# Designing an antibody against a GNAT acetyltransferase, edit by edit

The most distinctive residue at this site is a glutamate, an acid that an antibody can answer with positive charge or hydrogen bonds. It belongs to a GNAT-family acetyltransferase from *Aerococcus christensenii*, one of a large family of enzymes that move acetyl groups from acetyl-CoA onto other molecules. The binder is an antibody Fv, a VH paired with a VL. Nothing here has been measured: the structures and the binding effects alike are a prediction model's reasonable guesses.

Target sequence: MKKWTIHPAVYKSDFERLKTWFLQAREDLNREEIDQWQDWPALEASLKTLLIAEEGYFVYRGNEPIGFYGLSFYDQVYEKYRIWSNESYGAVHRLVMNPLVKGEGLSRQLFTQFERQIKQGERKSVRIDTHSDNQRMRHILKQEEYRYCGKICLLDGSERLAYEKGIKE

Starting design, VH then VL: VH: EVKLVESGPELKKPGETVKISCKASGFIFTNFLINWVKQAPGKGLKWMGWINAYSGKPTYADDFKGRFAFSLETSASTAYLQINNLKNEDTATYFCARDYGLSYYLAYWGQGTTLTVSS VL: DIVMTQAPATLSVTPGDRVSLSCRASQSVDNQLYWYQQKSHESPRLLLKYATIQASGIPSRFSGSGSGSDFTLTINSVEPEDVGMYYCQNDDDGKLTFGGGTKLEIK

The predicted pose of the binder on its target:
């Protein structure tokens, strides 16, 4: 079986590929009438910021890129809420799958990889948010045993559902 | 700009102790591992281990479990390598290096600290 | 434990030559193989990650190939500034192991 690895994303070499993945994901969300990532200039700017901050990661199966996520050990929005059971966390954002990859269980592998990475960073929990209309992500979070923590408002005023999972030692 | 600046050259005698510093800037210190790498004169690179800058928990390579200690001064974004009971074979250049995204490759390196141990 | 063997120990070349440096792992490491350059009196510099991917700012003349246990660093047209030591490094579940190095020198 090929090994799963995390490849830190580099702005100069990876930004154009990452934009291609998010453009496809944006089209899929729009087709499903989910109001997420529809402001492309804002999303594009946030992806650039994420990569320059060294907070973006690709997940590979052997030499095949499977997906991407952002990981931060501080999120200013999350800090405003007392809905969390653990103060030590990694925040996961901008989770996206490679549109050209087929297979079942691929999102679970992304969760496995960022959970392992957060554990390696010796943080004790994972925090994620998603749009209430994003039924696919809500289903995945339930399957991965994430606890619903409540609603939060992002800086642009958008409401999201917040989730948390403890990292076992 | 990511920078790792190590302390200056050291001249020591066997049995003494040395403490080498590695001051970091240009990144969030607590997000990364600080690695230490030894290079004896004319020899290759040898990984010594790392310290997790968030937890302060060190991990040592097998050959460096003993006289070697990693530590931090988080408020100063500084990592330390201490070598106790110095021996002649400790003569080497010691590099600190930062991982990239909690990966296991070393993207950023300090300039190295030359240690000479002689009787 | 994984042993990383580099060959040749020394490689003497003329500027403009295409050269290949070998790194062999004692067992499969998939693509968890990294290459570094160290010029005289300098710190190592990351050249390639995951066997084949150039690090930021690395000239295009440096390329990597291989997977599993046999890896090659190729310098398509050697320049005088490329003189130095070249190391491969494997990562085995958090344990980093360097090869013995290959010295590149000009005839």
């Amino acid at each position: 079986m090929k090994k799963w690895t995390i490849h830190p994303a580099v702005y100069k070499s990876d930004f154009e590929r990452l934009k291609t993945w998010f453009l496809q994901a944006r089209e899929d969300l729009n087709r499903e009438e989910i109001d997420q990532w529809q402001d492309w200039p804002a999303l594009e700017a946030s992806l650039k910021t994420l990569l320059i901050a060294e907070e973006g990661y690709f997940v590979y199966r052997g030499n095949e890129p499977i997906g991407f996520y952002g990981l931060s050990f501080y999120d200013q929005v999350y800090e405003k809420y007392r809905i969390w059971s653990n103060e030590s966390y990694g925040a996961v954002h901008r989770l996206v799958m490679n549109p050209l990859v087929k297979g079942e269980g691929l999102s679970r592998q992304l969760f496995t990889q960022f959970e392992r990475q957060i554990k390696q960073g010796e943080r004790k929990s994972v925090r994620i948010d998603t749009h209430s209309d994003n039924q696919r992500m809500r289903h995945i979070l339930k399957q991965e045993e994430y606890r619903y923590c409540g609603k939060i408002c992002l800086l642009d005023g958008s409401e999201r559902l917040a989730y948390e999972k403890g990292i076992k030692e | 700009e990511v920078k790792l600046v190590e302390s200056g050259p050291e001249l020591k005698k066997p049995g003494e102790t040395v403490k080498i510093s590695c001051k970091a800037s240009g990144f969030i210190f607590t997000n990364f591992l600080i690695n230490w790498v030894k290079q004896a004169p004319g020899k290759g690179l040898k990984w010594m281990g790392w310290i997790n800058a968030y937890s302060g928990k060190p991990t040592y390579a097998d050959d460096f479990k003993g006289r070697f200690a990693f530590s931090l001064e988080t408020s100063a974004s500084t990592a330390y390598l201490q070598i106790n009971n110095l021996k002649n074979e400790d003569t080497a250049t010691y590099f600190c290096a930062r991982d990239y995204g909690l990966s296991y490759y070393l993207a950023y390196w300090g300039q190295g600290t030359t240690l000479t141990v002689s009787s | 434990d994984i042993v990383m063997t580099q060959a040749p120990a020394t490689l003497s070349v003329t500027p403009g030559d295409r050269v290949s440096l070998s790194c062999r792992a004692s067992q499969s490491v998939d693509n968890q193989l990294y290459w570094y350059q160290q010029k005289s009196h300098e710190s190592p510099r990351l050249l390639l990650k995951y066997a084949t991917i150039q690090a930021s700012g690395i000239p295009s003349r440096f390329s990597g190939s291989g997977s599993g246990s046999d890896f090659t660093l190729t310098i398509n047209s050697v320049e005088p500034e490329d003189v130095g030591m070249y190391y491969c490094q494997n990562d085995d579940d958090g344990k980093l192991t360097f090869g013995g190095g290959t010295k590149l020198e000009i005839k």

Numbering runs sequentially along each chain. Binder residues carry a VH or VL label; the rest are the target's.

The glutamate is Glu54, and in the starting model VH Arg98, in CDR-H3, forms a salt bridge with it. Nearby, VH Tyr100 rests against Pro8 and VH Leu102 covers Phe73, Gln117, Gln120 and Gly121. CDR-H2 sits over Ser88, Glu122 and Arg123, while the light chain reaches Lys3 and His7. Each trial edits the running best, which at first is the starting design.

## Trial 1: VH F32Q + VH S55Y + VH Y105Q

The F32Q + S55Y + Y105Q variant is predicted to bind the target far less tightly than the running best, so it is dropped. VH Ser55, in CDR-H2, hydrogen-bonds to Glu122, while VH Phe32 and VH Tyr105 only skim Glu54 and Pro8. The model cannot place any of the three replacements with confidence. One possible reason is that tyrosine is too large for the spot serine occupied, but the edits aren't separated.

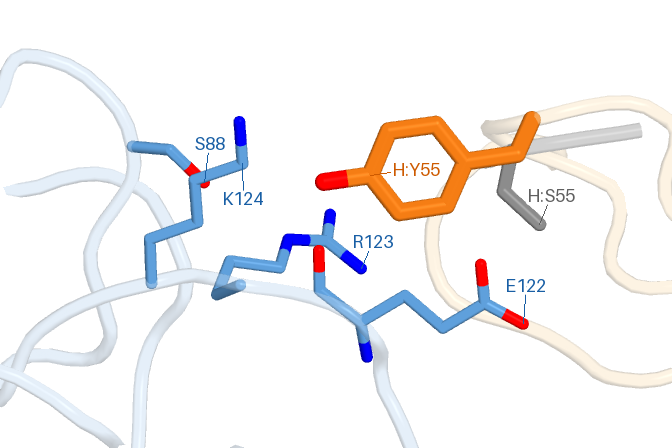
S55Y laid onto the earlier design's pose, with the old side chain in gray, the new one in orange, and the target's Ser88, Glu122, Arg123 and Lys124 in blue. Throughout, dashed lines are the polar contacts of just the one model drawn; the text goes by what most predictions agree on, which may be fewer bonds.

## Trial 2: VH K57N

Taken on its own, K57N appears binding-neutral in the model, and the running best stays. VH Lys57, in CDR-H2, lies against Glu122. Asparagine keeps that contact and adds a hydrogen bond to the same residue, which may make up for the lost positive charge.

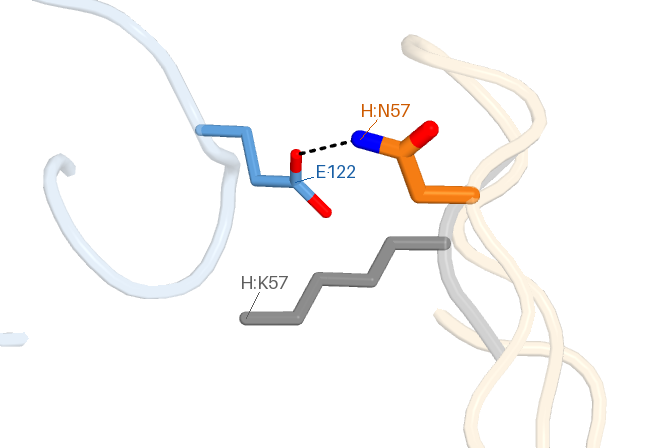
K57N beside the target's Glu122.

## Trial 3: VH Y54N + VH Y100F + VL Q32A

Computed against the running best, Y54N + Y100F + Q32A comes out strongly negative for binding and is not kept. VH Tyr54 had hydrogen-bonded to Ser88 and covered Arg123, VH Tyr100 had rested on Pro8, and VL Gln32, in CDR-L1, had touched Lys3. None of the new side chains is placed confidently. Asparagine is smaller than tyrosine and has no ring, which may leave Arg123 less covered, though the trial can't single out one edit.

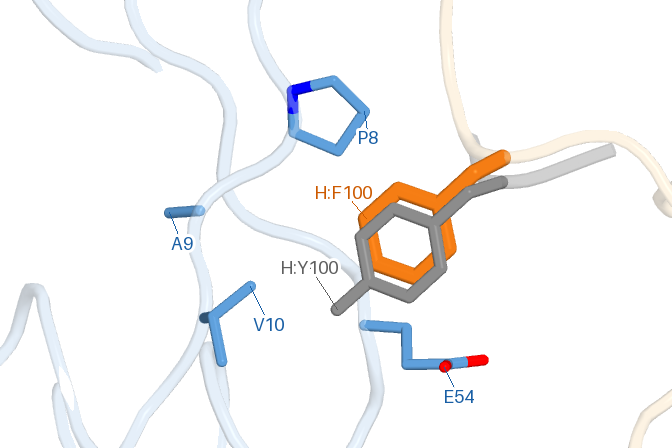
Y100F laid onto the earlier design's pose, near the target's Pro8, Ala9, Val10 and Glu54.

## Trial 4: VH L33N

For the L33N variant, we'd expect binding to be stronger than the running best's, and it becomes the new running best. VH residue 33, in CDR-H1, makes no lasting contact with the target as either leucine or asparagine. Elsewhere, VH Leu102 gains Ile6 but leaves Phe73, and the VH Gly101 backbone loses its hydrogen bond to Gln117. These contacts don't explain the gain.

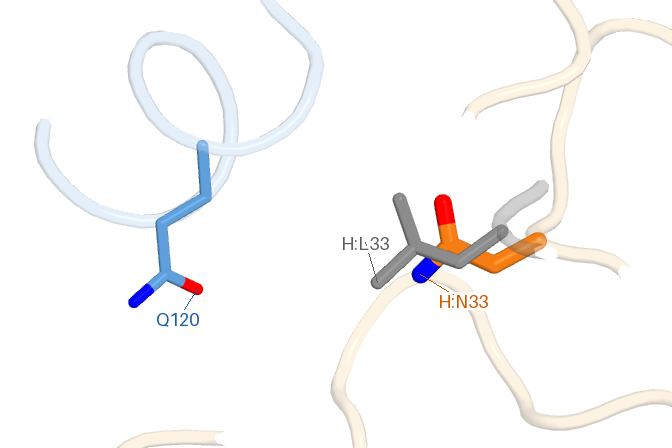
L33N, with the target's Gln120 nearby.

## Trial 5: VH F32Y + VH D99P + VL Q32A

In simulations of the complex, the F32Y + D99P + Q32A variant binds far more favorably than the running best, and all three edits are carried forward. VH Tyr32 and VH Pro99 touch Glu54 only lightly, and VL Ala32 gives up a slight contact with Lys3 and Thr5. Around them, the VH Asn52 side chain gains a hydrogen bond to the backbone of Gly121, and VH Tyr100 now also covers Val10 and Glu54. VH Leu102 loses Ile6 and Gln117. Removing an aspartate's negative charge near Glu54 may help, but the three edits share the credit.

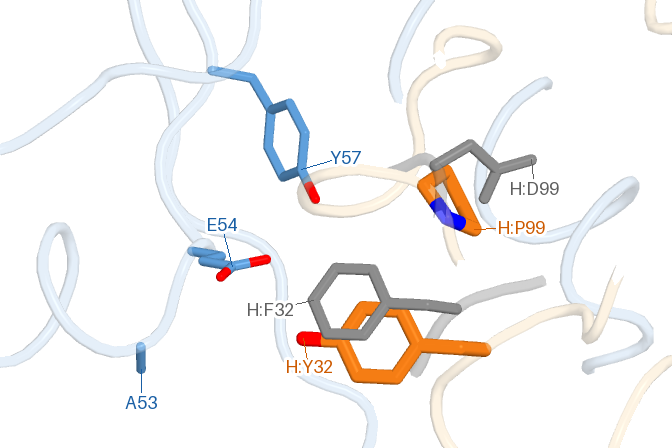
F32Y and D99P beside the target's Ala53, Glu54 and Tyr57.

## Trial 6: VL D30E

The predicted effect of D30E on binding is neutral, and the running best is unchanged. VL Asp30, in CDR-L1, sits against Lys3, and glutamate does the same. Both are acids, so the match with lysine's positive charge probably survives. VH Lys57 loses its contact with Glu122 in this model, at no evident cost.

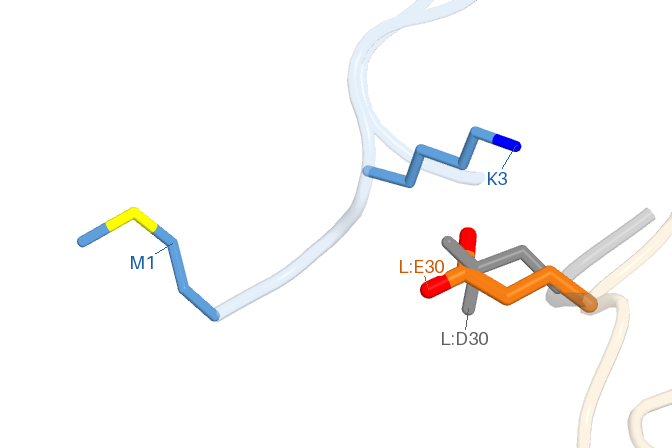
D30E beside the target's Met1 and Lys3.

## Trial 7: VH P99A

The P99A variant is predicted to bind about as tightly as the running best, so proline stays. At this CDR-H3 position, both residues make only a glancing contact with Glu54. Both are also small and uncharged, which may be why the swap matters so little.

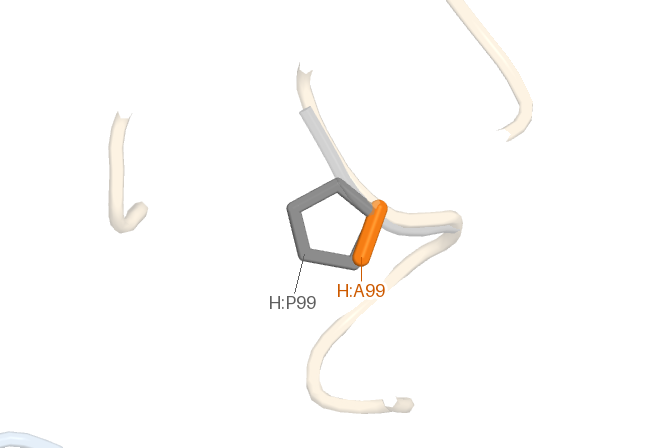
P99A, with no target residue close enough to be drawn.

## Trial 8: VH N31Y + VH Y32L + VH R98Q

Taken together, N31Y + Y32L + R98Q appears to disfavor binding strongly in the model, and the set is rejected. VH Tyr31 keeps Asn31's contact with Phe73 and adds a hydrogen bond to its backbone. But VH Leu32 loses the light touch on Ala53 and Glu54, VH Gln98 loses the salt bridge to Glu54, and VH Tyr108 no longer rests on that glutamate. Glutamine has no charge to pair with Glu54, a likely part of the loss.

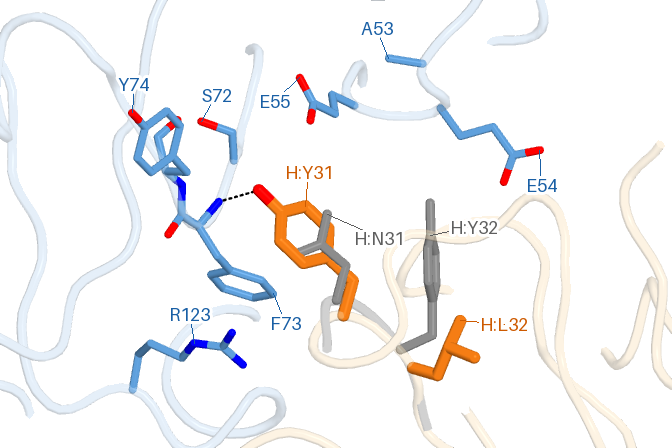
N31Y and Y32L among the target's Ala53, Glu54, Glu55, Ser72, Phe73, Tyr74 and Arg123.

## Trial 9: VH Y100E

Computed against the running best, Y100E comes out negative for binding and is set aside. VH Tyr100, in CDR-H3, lies across Pro8, Val10 and Glu54, whereas glutamate only grazes them. The new side chain lacks the aromatic ring and brings negative charge near Glu54, which probably hurts.

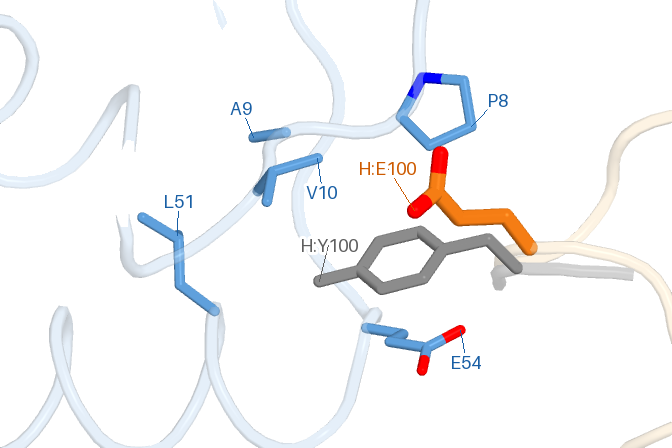
Y100E near the target's Pro8, Ala9, Val10, Leu51 and Glu54.

## Trial 10: VH G101L

For the G101L variant, we'd expect binding to be far weaker than the running best's, so glycine remains. The backbone of VH Gly101, in CDR-H3, hydrogen-bonds to Glu54. Leucine isn't placed with confidence, perhaps because there is little room for a side chain here.

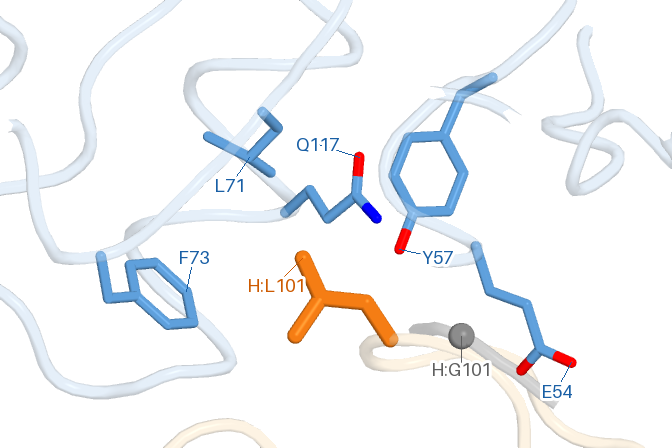
G101L near the target's Glu54, Tyr57, Leu71, Phe73 and Gln117.

## Trial 11: VH Y32N + VH P99D + VL D93N

In simulations of the complex, the Y32N + P99D + D93N variant binds far less favorably than the running best and goes no further. All three positions lose slight contacts: VH 32 and VH 99 with Glu54, and VL 93, in CDR-L3, with Gln120. The whole pose shifts. The VH Gly101 backbone swaps Glu54 for Gln117, and VH Leu102 leaves Tyr57 for Gln117 and Gly121. Aspartate at VH 99 brings back negative charge near Glu54, one plausible contributor.

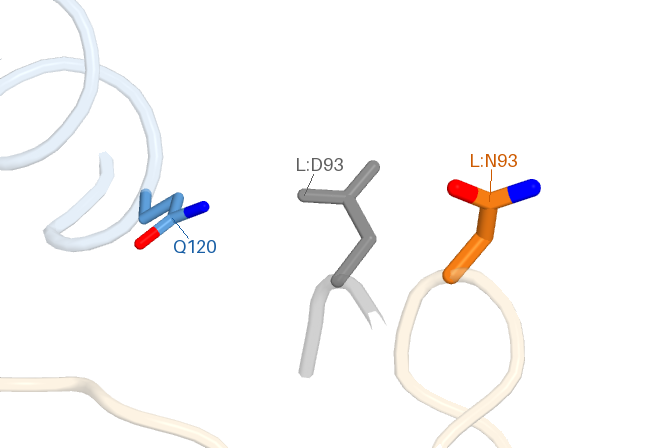
D93N beside the target's Gln120.

## Trial 12: VH G101E

The predicted effect of G101E on binding is highly detrimental, and the running best stands. The VH Gly101 backbone bond to Glu54 is again what is at stake, and glutamate has no reliable placement. It adds bulk where glycine has none, as well as a negative charge near Glu54.

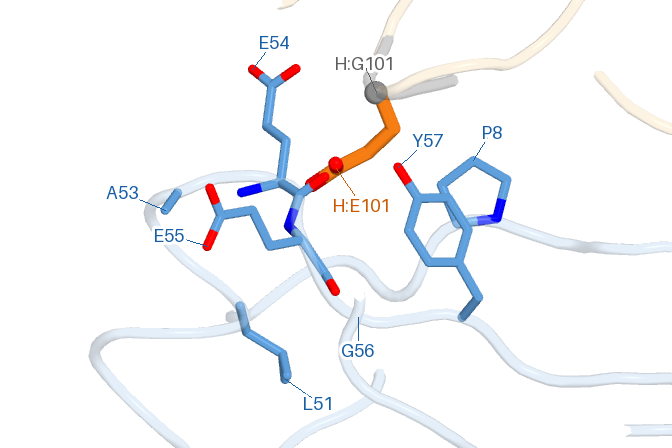
G101E laid onto the earlier design's pose, near the target's Pro8, Leu51, Ala53, Glu54, Glu55, Gly56 and Tyr57.

## Trial 13: VH S55T + VH Y105D + VL D91S

The S55T + Y105D + D91S variant is predicted to bind the target less tightly than the running best and is discarded. VH Thr55 keeps serine's contact with Glu122 and adds a hydrogen bond. VL residue 91 has no lasting contact before or after. VH Asp105 loses tyrosine's slight touch on Pro8, and a charged side chain may suit that proline poorly.

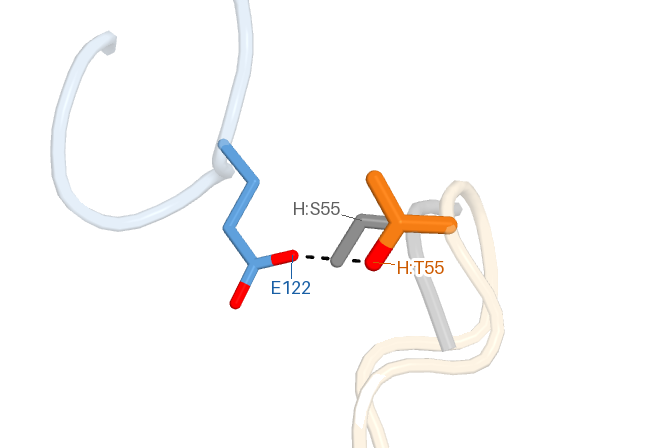
S55T beside the target's Glu122.

## Trial 14: VH Y100D + VH Y105F + VL D30Q

Taken together, Y100D + Y105F + D30Q appears to disfavor binding strongly in the model, so nothing is carried forward. VH Asp100 keeps Pro8 but loses Val10 and Glu54. VH Phe105 rests more firmly on Pro8, and VL Gln30 trades Lys3 for Met1. New hydrogen bonds form from VH Tyr32 to Glu54, VH Asn52 to the Gln120 backbone and VH Ser55 to Glu122, while the VH Gly101 backbone bond to Glu54 and VH Tyr108's packing there disappear. Aspartate's negative charge near Glu54 may outweigh the gains.

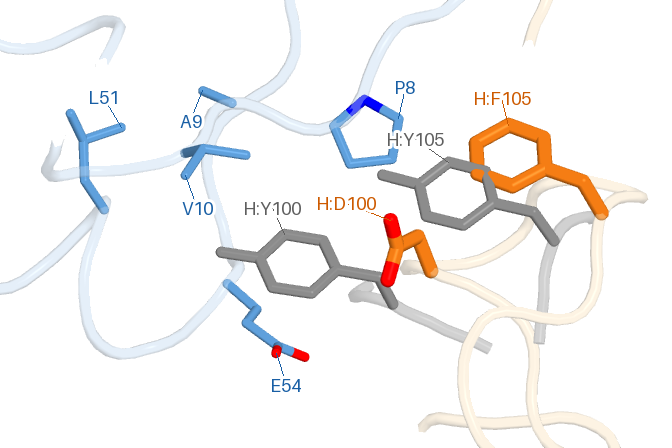
Y100D and Y105F near the target's Pro8, Ala9, Val10, Leu51 and Glu54.

## Trial 15: VH Y54W + VH Y105R + VH Y108L

Computed against the running best, Y54W + Y105R + Y108L comes out strongly negative for binding and is turned down. VH Tyr54 bonds to Ser88 and covers Glu122 and Arg123, VH Tyr105 brushes Pro8, and VH Tyr108 hydrogen-bonds to Glu54. No replacement is confidently placed. Leucine's side chain cannot hydrogen-bond to Glu54, which may be part of the cost.

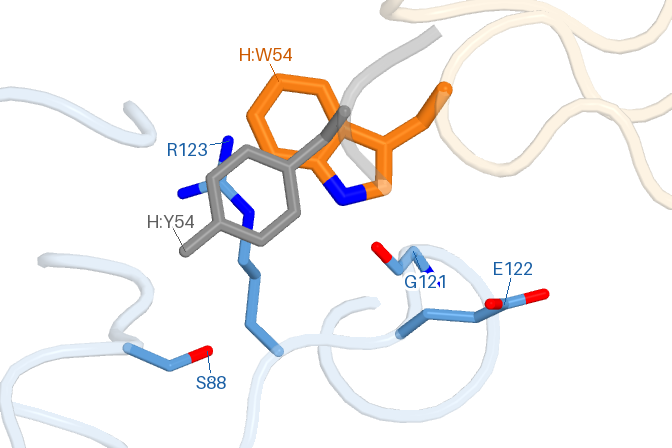
Y54W near the target's Ser88, Gly121, Glu122 and Arg123.

## Trial 16: VH T30F + VH Y54R + VH K57Y

For the T30F + Y54R + K57Y variant, we'd expect binding to be far weaker than the running best's, and it is left behind. The backbone of VH residue 30 loses its hydrogen bond to Arg123, and VH Tyr57 has only a faint contact with Glu122. VH Asn31 leaves Phe73, and VH Asn52 and VH Ser55 leave Glu122. VH Tyr100 gains a hydrogen bond to Ala9's backbone, and VH Leu102 gains Gln117. VH Arg54 sits close to Arg123, where like charges probably repel.

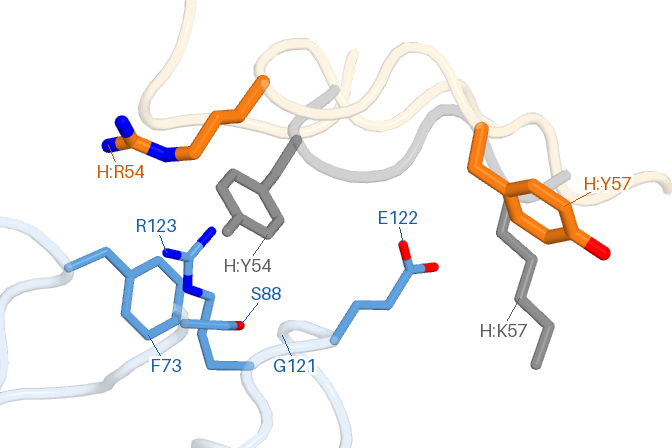
Y54R and K57Y near the target's Phe73, Ser88, Gly121, Glu122 and Arg123.

## Trial 17: VH Y54W + VH S55D + VH R98I

In simulations of the complex, the Y54W + S55D + R98I variant binds far less favorably than the running best, which is kept. At stake are VH Tyr54's contacts with Ser88, Glu122 and Arg123, VH Ser55's with Glu122, and VH Arg98's salt bridge to Glu54. None of the new side chains is modelled confidently. Isoleucine has no charge to offer Glu54, a likely but unisolated factor.

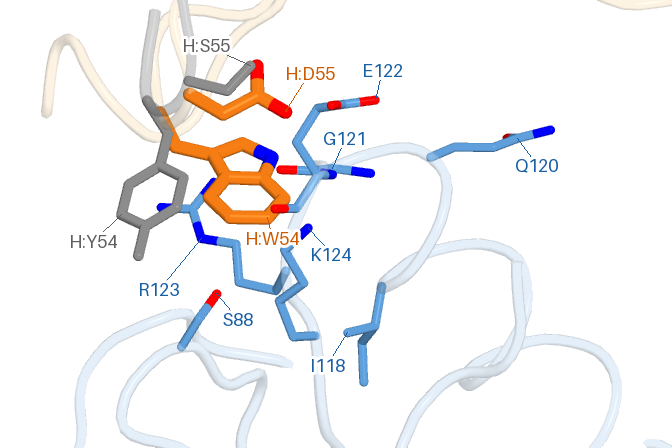
Y54W and S55D laid onto the earlier design's pose, near the target's Ser88, Ile118, Gln120, Gly121, Glu122, Arg123 and Lys124.

## The overall best

The best design is the one from trial 5, carrying VH L33N, F32Y and D99P with VL Q32A. It is predicted to bind far more tightly than the starting design.

Final design, VH then VL: VH: EVKLVESGPELKKPGETVKISCKASGFIFTNYNINWVKQAPGKGLKWMGWINAYSGKPTYADDFKGRFAFSLETSASTAYLQINNLKNEDTATYFCARPYGLSYYLAYWGQGTTLTVSS VL: DIVMTQAPATLSVTPGDRVSLSCRASQSVDNALYWYQQKSHESPRLLLKYATIQASGIPSRFSGSGSGSDFTLTINSVEPEDVGMYYCQNDDDGKLTFGGGTKLEIK

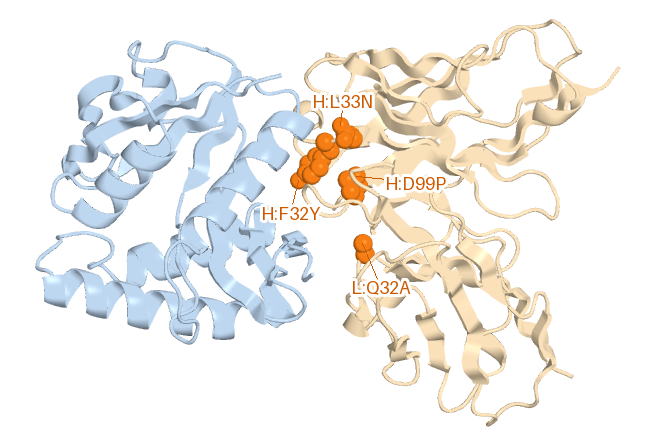
The whole final complex, with the target in pale blue, the binder in pale orange, and the side chains that differ from the start as orange spheres.

## What this target wants from a binder

The predictions favor answering Glu54 with positive charge and hydrogen bonds. VH Arg98 and VH Tyr108 do this in the best design, and every trial that replaced either fared far worse, though always alongside other edits. VH 101 should stay glycine: leucine and glutamate each failed badly alone, the clearest lesson here. VH 100 favors tyrosine over an acid. Glutamate alone was worse, and aspartate and phenylalanine lost only in combinations, so the value of tyrosine's hydroxyl is unsettled.

Over Ser88, Glu122 and Arg123, the predictions favor tyrosine at VH 54 and a small serine at VH 55, but their replacements were never tested alone. VH 57 is more forgiving, since asparagine matched lysine. An acid at VL 30 suits Lys3, with aspartate and glutamate about equal.

At VH 99, proline and alanine look equivalent, and aspartate is best avoided, though it was only tested with other edits. Asparagine at VH 33 is favored over leucine for reasons the contacts don't show. Above all, the predictions advise against adding negative charge near Glu54, positive charge beside Arg123, or any side chain at VH 101.